The target was a bacterial acetyltransferase.

Target sequence: MTNFIHPSVNLSMVDVGLGIYIQESVIVQASAKLCNNCSIHIGALVAHESVIGESTFIAHAASISGCCEVGSCCFIGTNSTILPRIKIGNYVTIGAGCVVINDIPDYAVVVGNPGKIIRYNKF

Starting minibinder sequence: LEELFDEVKEKIPELDERNRRKFMIMYKMARNMHEEGVGSEEFLRAMLEEMLEVIDHELEEQRQ

Predicted structure:
Amino acid sequence: MTNFIHPSVNLSMVDVGLGIYIQESVIVQASAKLCNNCSIHIGALVAHESVIGESTFIAHAASISGCCEVGSCCFIGTNSTILPRIKIGNYVTIGAGCVVINDIPDYAVVVGNPGKIIRYNKF
Amino acid sequence: LEELFDEVKEKIPELDERNRRKFMIMYKMARNMHEEGVGSEEFLRAMLEEMLEVIDHELEEQRQ
Repeated sequence: MTNFIHPSVNLSMVDVGLGIYIQESVIVQASAKLCNNCSIHIGALVAHESVIGESTFIAHAASISGCCEVGSCCFIGTNSTILPRIKIGNYVTIGAGCVVINDIPDYAVVVGNPGKIIRYNKF
Repeated sequence: LEELFDEVKEKIPELDERNRRKFMIMYKMARNMHEEGVGSEEFLRAMLEEMLEVIDHELEEQRQ
């Protein structure tokens, strides 16, 4: 078992994978799913029914609204906001303070409020 | 800023396979943004420092 979850965080109603890293004051609401290897930093919110894909990194105070789908290997920037029912693909970068109002395709780099795709990640 | 990129890159090979893949992807994301002039130096610094928080924790756990 390789989870590191700050004691302040209640995951009793959450589907939690392995290798999870969660700092203090994070809130994950009922029926959310955290896939393996996710990192969720201080003060972030993952609202009800949202799914966080494998190896996704949610930075400080990021707010993911309800019923979202976030893909694998994403970086969700500090203090960003994802509106309800948004689908974010895999390998996406969301800039700090970004407000995402539309679905985001794989590999996109999104900045601003409202969020705009400014380029795509290349591997 | 390059010192943080270097520190992350040096530590990634010491991680287990799952974490190596995760953080190499994150490192490439940060490097890609930097090369394109996207994101402030402050954003990239914060991103790399947050990565190091997890990386350092995982390496310490591996030693125990």

All structures, and all verdicts on whether binding rose, fell or held steady, came from computation rather than measurement.

The first candidate, K22P/E50V, came out far behind the starting design in the prediction, and no reliable binding pose emerged. The binder's Lys22, in helix 2, had hydrogen-bonded to the target's Ser39 and the backbone of Asn37. Its Glu50, in helix 3, had bonded to target Thr78 while resting against His41, Phe57, Ala59 and His60. Neither new side chain can make such bonds, and proline also disrupts helices, so either replacement could have been responsible.

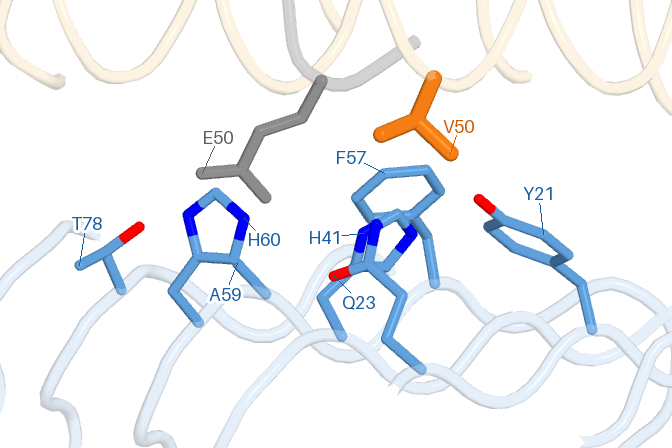
E50V near target His41, Phe57, His60 and Thr78, with the old side chain in gray, the new one in orange and target residues in blue. These views use one predicted model apiece and draw its polar contacts as dashes; the text goes by what most predictions agree on, which may be fewer bonds.

With A46E/E61R, the modelled interface improved. The binder's Ala46, in helix 3, had made no consistent contact, whereas the longer, polar glutamate reached target Thr78 and hydrogen-bonded to it. Position 61 had no lasting contact as either glutamate or arginine. That made Glu46 the likelier contributor, though the two were not tested separately. This candidate became the parent sequence.

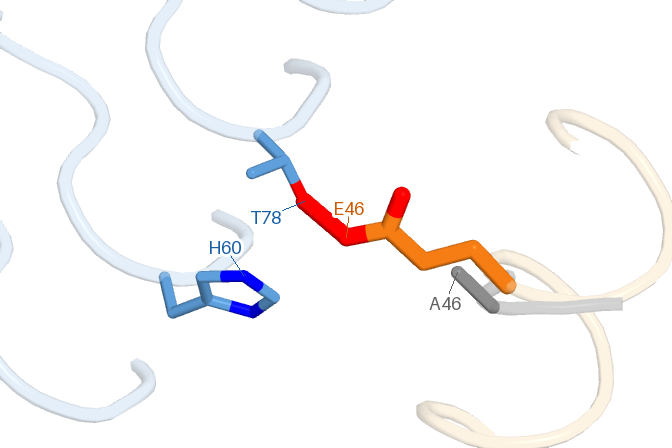
A46E with target His60 and Thr78.

N32E/V38S made the modelled interaction stronger again. At binder position 32, in helix 2, glutamate kept the asparagine's hydrogen bond to the backbone of target Lys122 and added a salt bridge to Arg119, while the binder's Glu36 lost its own bridge to that arginine. In the nearby binder loop, Val38 had leaned on target Ile118 and Arg119, and serine hydrogen-bonded to Arg119 instead. Polar partners plausibly suited this positively charged patch, and both replacements were carried forward.

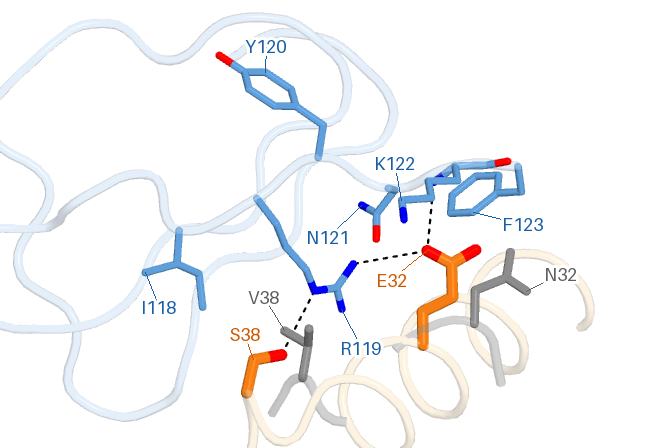
N32E/V38S with target Ile118, Arg119 and Lys122.

The modelled interface deteriorated sharply with E50K/E53N. In the parent sequence, Glu50 hydrogen-bonded to target Thr78 and to both the side chain and backbone of His60. Lysine retained a bond to His60 but lost those to its backbone and to Thr78, as might happen when a hydrogen-bond acceptor gives way to a donor of opposite charge. One helical turn along, the binder's Glu53 had bonded to target Gln23 and His41. Asparagine bonded to Tyr21 and Gln23, and only rested against His41.

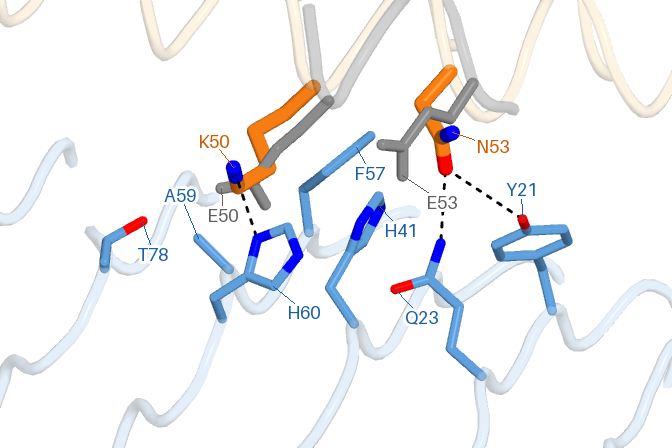
E50K/E53N with target Tyr21, Gln23, His41, His60 and Thr78.

E50K/E53T was also expected to hurt, though less severely. The binder's Lys50 again lacked the bonds to target Thr78 and the His60 backbone, and its short Thr53 only grazed Tyr21 and Gln23. The shared lysine was a reasonable suspect in both setbacks. The contacts did not explain why threonine fared better than the more connected asparagine.

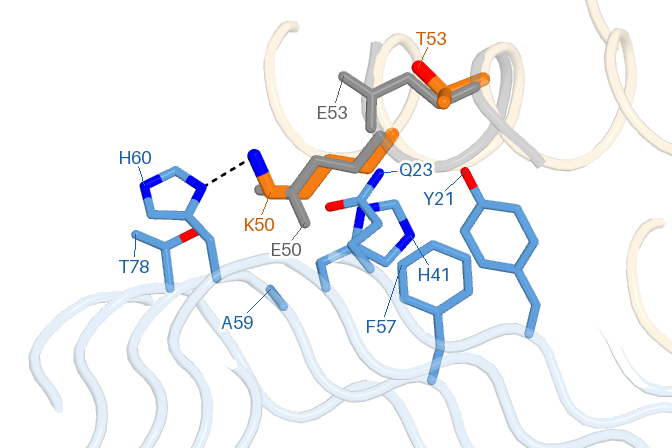
E50K/E53T with target Gln23, His41, His60 and Thr78.

M29G/E32D fell far behind the parent sequence in the prediction and yielded no dependable pose. The binder's Met29, in helix 2, had packed against target Tyr91 and Phe123. Glycine removed that hydrophobic side chain and tends to loosen a helix as well. Aspartate kept the charge at binder position 32 but shortened its reach toward target Arg119. This pairing alone could not separate the two effects.

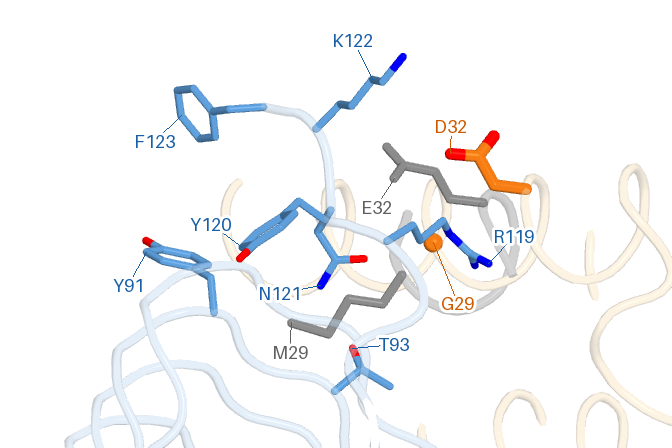
M29G/E32D with target Tyr91, Arg119, Lys122 and Phe123.

On its own, E50W made the modelled interaction much weaker, and the binder could not be placed with confidence. A bulky, uncharged indole probably could neither fit the glutamate's space nor reproduce its hydrogen bonds to target His60 and Thr78. This single replacement showed that binder position 50 was sensitive in its own right.

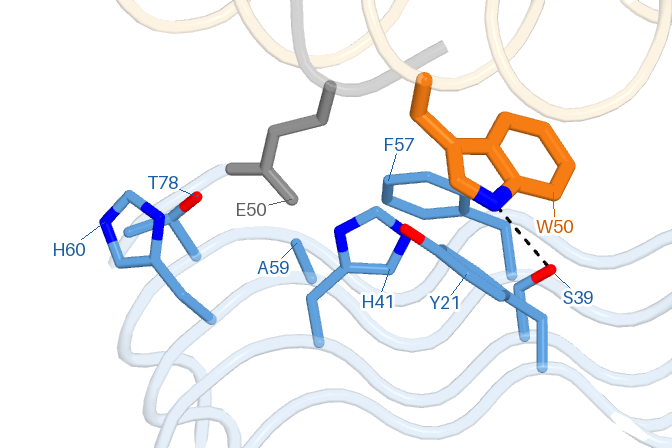
E50W with target His41, Phe57, His60 and Thr78.

R18H/F23Y left the prediction essentially unchanged. The binder's Arg18, in helix 2, had touched target Met1 and Asn37, and histidine kept only the Met1 contact. At binder position 23, tyrosine lay against target Phe57 just as phenylalanine had, so the extra hydroxyl appeared to be tolerated. The parent sequence stayed as it was.

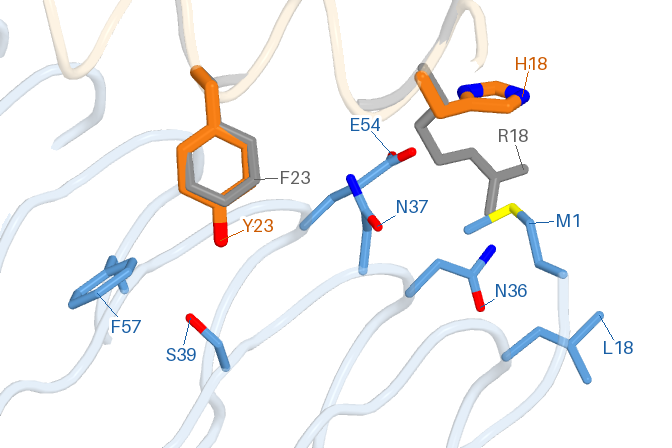
R18H/F23Y with target Met1, Asn37 and Phe57.

The modelled interface also held level with R18Q/E36D. Glutamine at binder position 18 kept the contact with target Met1 and exchanged the one with Asn37 for a hydrogen bond to Glu54. At binder position 36, the shorter aspartate formed a salt bridge with target Arg119, where glutamate had paired with Lys122. Both positions seemed able to trade partners at little cost, but neither replacement was adopted.

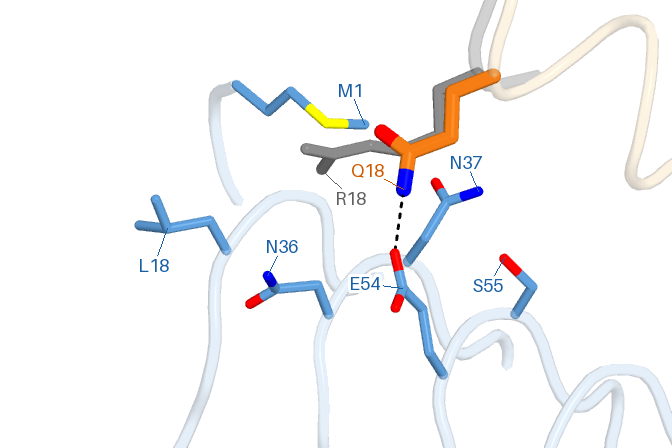
R18Q with target Met1, Asn37 and Glu54.

A large deterioration in the modelled interface followed from M29I alone. Isoleucine lost the methionine's packing against target Tyr91 and Phe123 and touched Asn121 instead. The damage extended along helix 2, where the binder's Ile25 and Met26 both lost contact with target Cys73. Hydrophobicity was evidently not enough here, and a shorter side chain that branches close to the backbone probably could not follow methionine's flexible path to the aromatic rings.

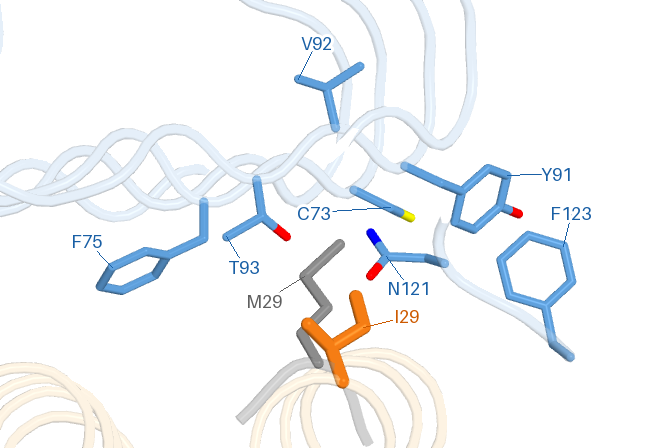
M29I with target Cys73, Tyr91, Asn121 and Phe123.

K22L was expected to hurt badly, and it left no credible pose. Leucine is comfortable in a helix, but it has no amino group to donate hydrogen bonds to target Ser39 and the Asn37 backbone. The result suggested that the binder needed the polar tip of Lys22, quite apart from any backbone strain that proline had introduced earlier.

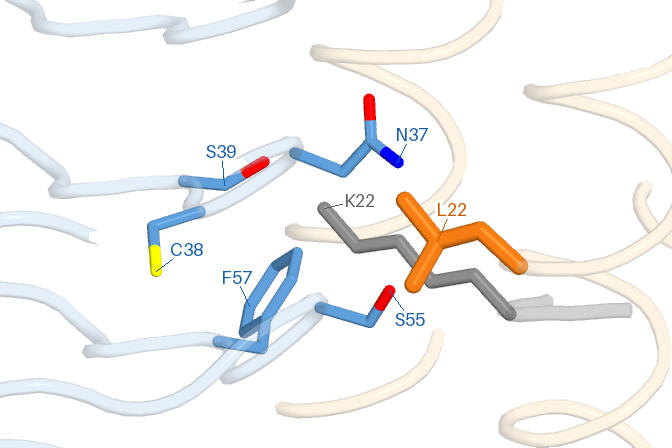
K22L with target Asn37, Ser39 and Ser55.

M26T/M47R came out well behind in the prediction, again without a trustworthy pose. The binder's Met26, in helix 2, had covered target Phe57, Cys73, Cys74 and Phe75, and its Met47, in helix 3, had also pressed on Phe75. Threonine offered less surface to this hydrophobic patch, while arginine brought a charge to it. Either could have spoiled the fit.

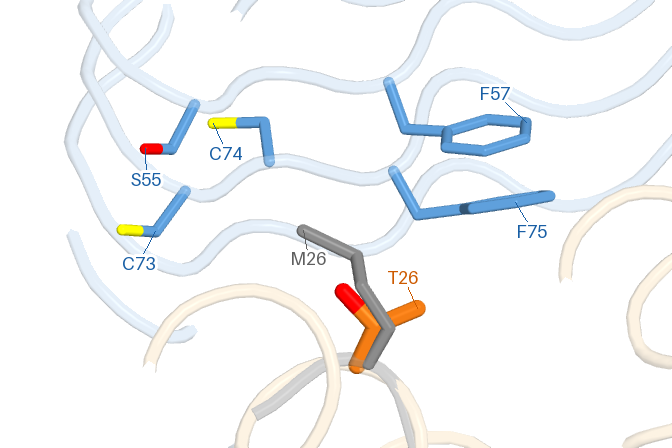
M26T, with the variant laid onto the earlier design's pose, beside target Phe57, Cys73, Cys74 and Phe75.

The modelled interaction became much weaker with K22Q/E36D. The binder's Gln22 still touched target Ser55 but made neither of lysine's hydrogen bonds to Asn37 and Ser39. Its Asp36 paired with target Arg119, as it had in the neutral R18Q/E36D candidate, which pointed to position 22 as the likely cause. A polar side chain apparently did not suffice without lysine's length or charge.

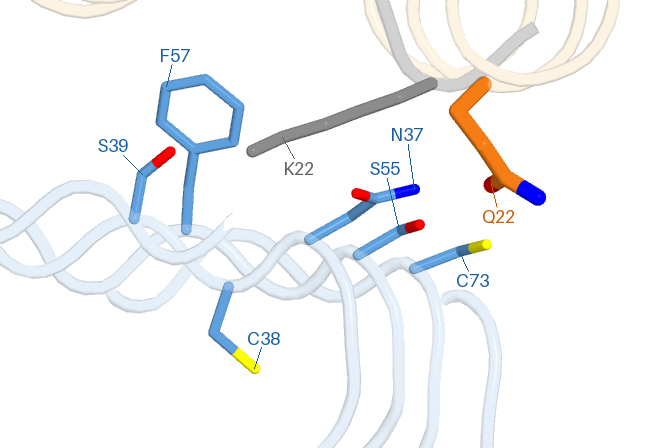
K22Q with target Asn37, Ser39 and Ser55.

Under M29Y/H57L, the modelled interface deteriorated greatly, and the binder shifted on the target. Its Tyr29 sat against target Phe75, Thr93 and Gly95, away from methionine's partners Tyr91 and Phe123, and its Lys22 lost the bonds to Asn37 and Ser39. In helix 3, Leu57 kept the histidine's contacts with target Phe4 and Tyr21. The rigid ring at position 29 was therefore the likelier cause of the shift, although it was not tested alone.

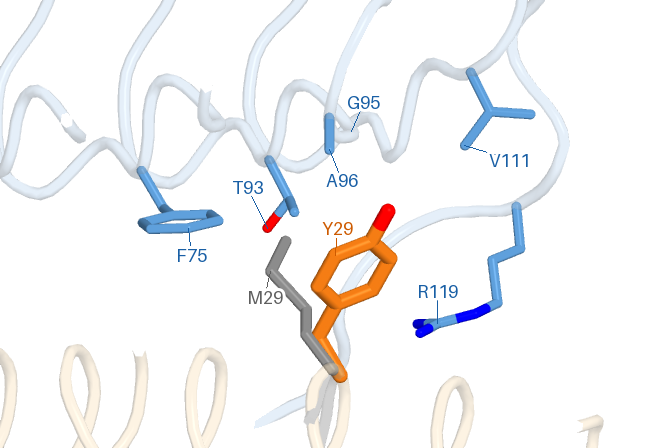
M29Y, with the old binder laid onto the new pose, beside target Phe75, Thr93 and Gly95.

M26F came out ahead in the prediction. Phenylalanine touched the same target residues as methionine had: Phe57, Cys73, Cys74 and Phe75. Elsewhere, the binder's Glu50 gained packing against target His41. With the partners at position 26 unchanged, the benefit may have come from a broader, stiffer side chain filling the hydrophobic patch more fully and meeting its aromatic rings. The replacement joined the parent sequence.

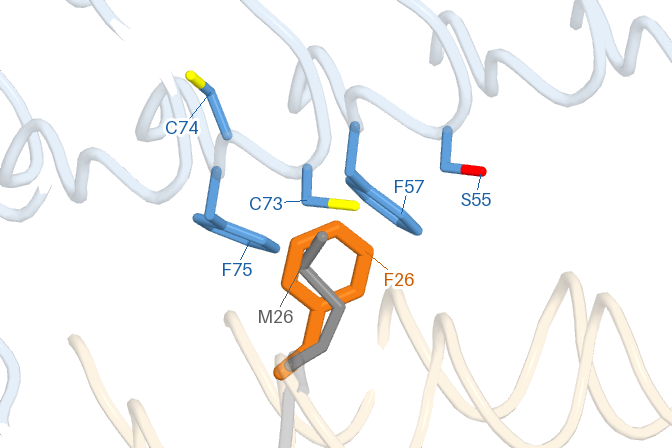
M26F with target Phe57, Cys73, Cys74 and Phe75.

E32D made no appreciable difference to the modelled interaction. The binder's shorter aspartate only brushed target Arg119 and Lys122, giving up glutamate's salt bridge and backbone hydrogen bond, so these seemed to matter less than their appearance suggested. Although the parent sequence had since changed, this also implicated glycine in the earlier M29G/E32D result. Glu32 was retained.

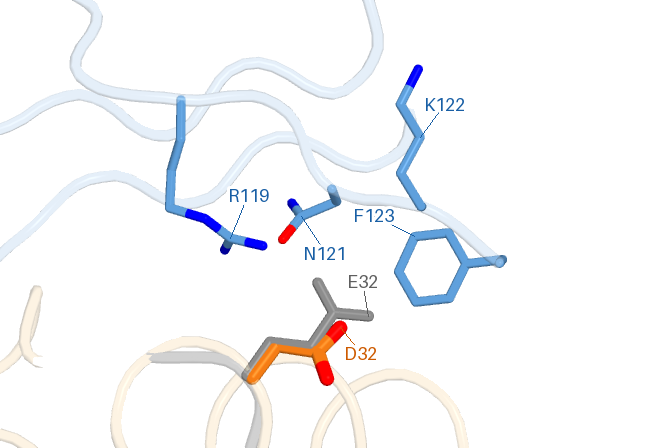
E32D with target Arg119 and Lys122.

The best design overall carried M26F/N32E/V38S/A46E/E61R. It came out far ahead of the starting design in the prediction, with a confidently modelled interface.

Final minibinder sequence: LEELFDEVKEKIPELDERNRRKFMIFYKMAREMHEEGSGSEEFLREMLEEMLEVIDHELERQRQ

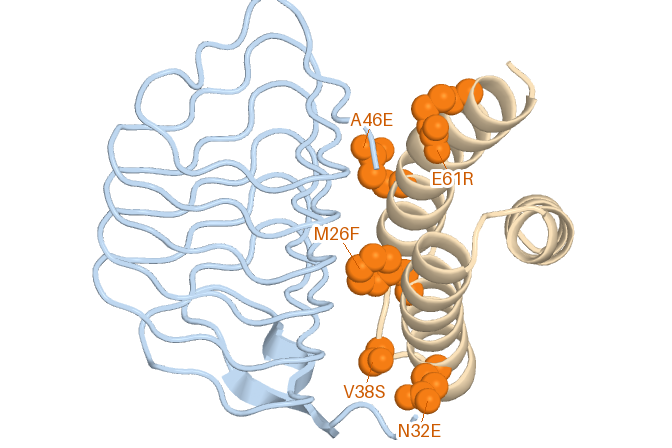
The whole final complex, with the target in pale blue, the binder in pale orange and side chains that differ from the start as orange spheres.

For this target, the predictions favored a hydrophobic center with closely matched shapes. Phenylalanine at binder position 26 suited the target's Phe57, Cys73, Cys74 and Phe75, and flexible methionine at 29 suited Tyr91 and Phe123. The binder's Ile25, Phe43 and Met47 extended this packing, though their individual contributions were not isolated.

Beside that center, the predictions favored two specific polar anchors: lysine at binder position 22 for target Asn37 and Ser39, and glutamate at 50 for His41, His60 and Thr78. Glutamates at 46 and 53 added hydrogen bonds to the same region as Glu50. Acidic or polar side chains at binder positions 32, 36 and 38 suited target Arg119 and Lys122, with room for shorter acids at 32 and 36. Position 18 also tolerated alternatives, and 23 accepted either phenylalanine or tyrosine.

The changes to avoid, by these predictions, were those that disturbed the anchors or the center. Every candidate that replaced Lys22, Met29 or Glu50 fell behind, as did the one that put threonine at 26 together with arginine at 47.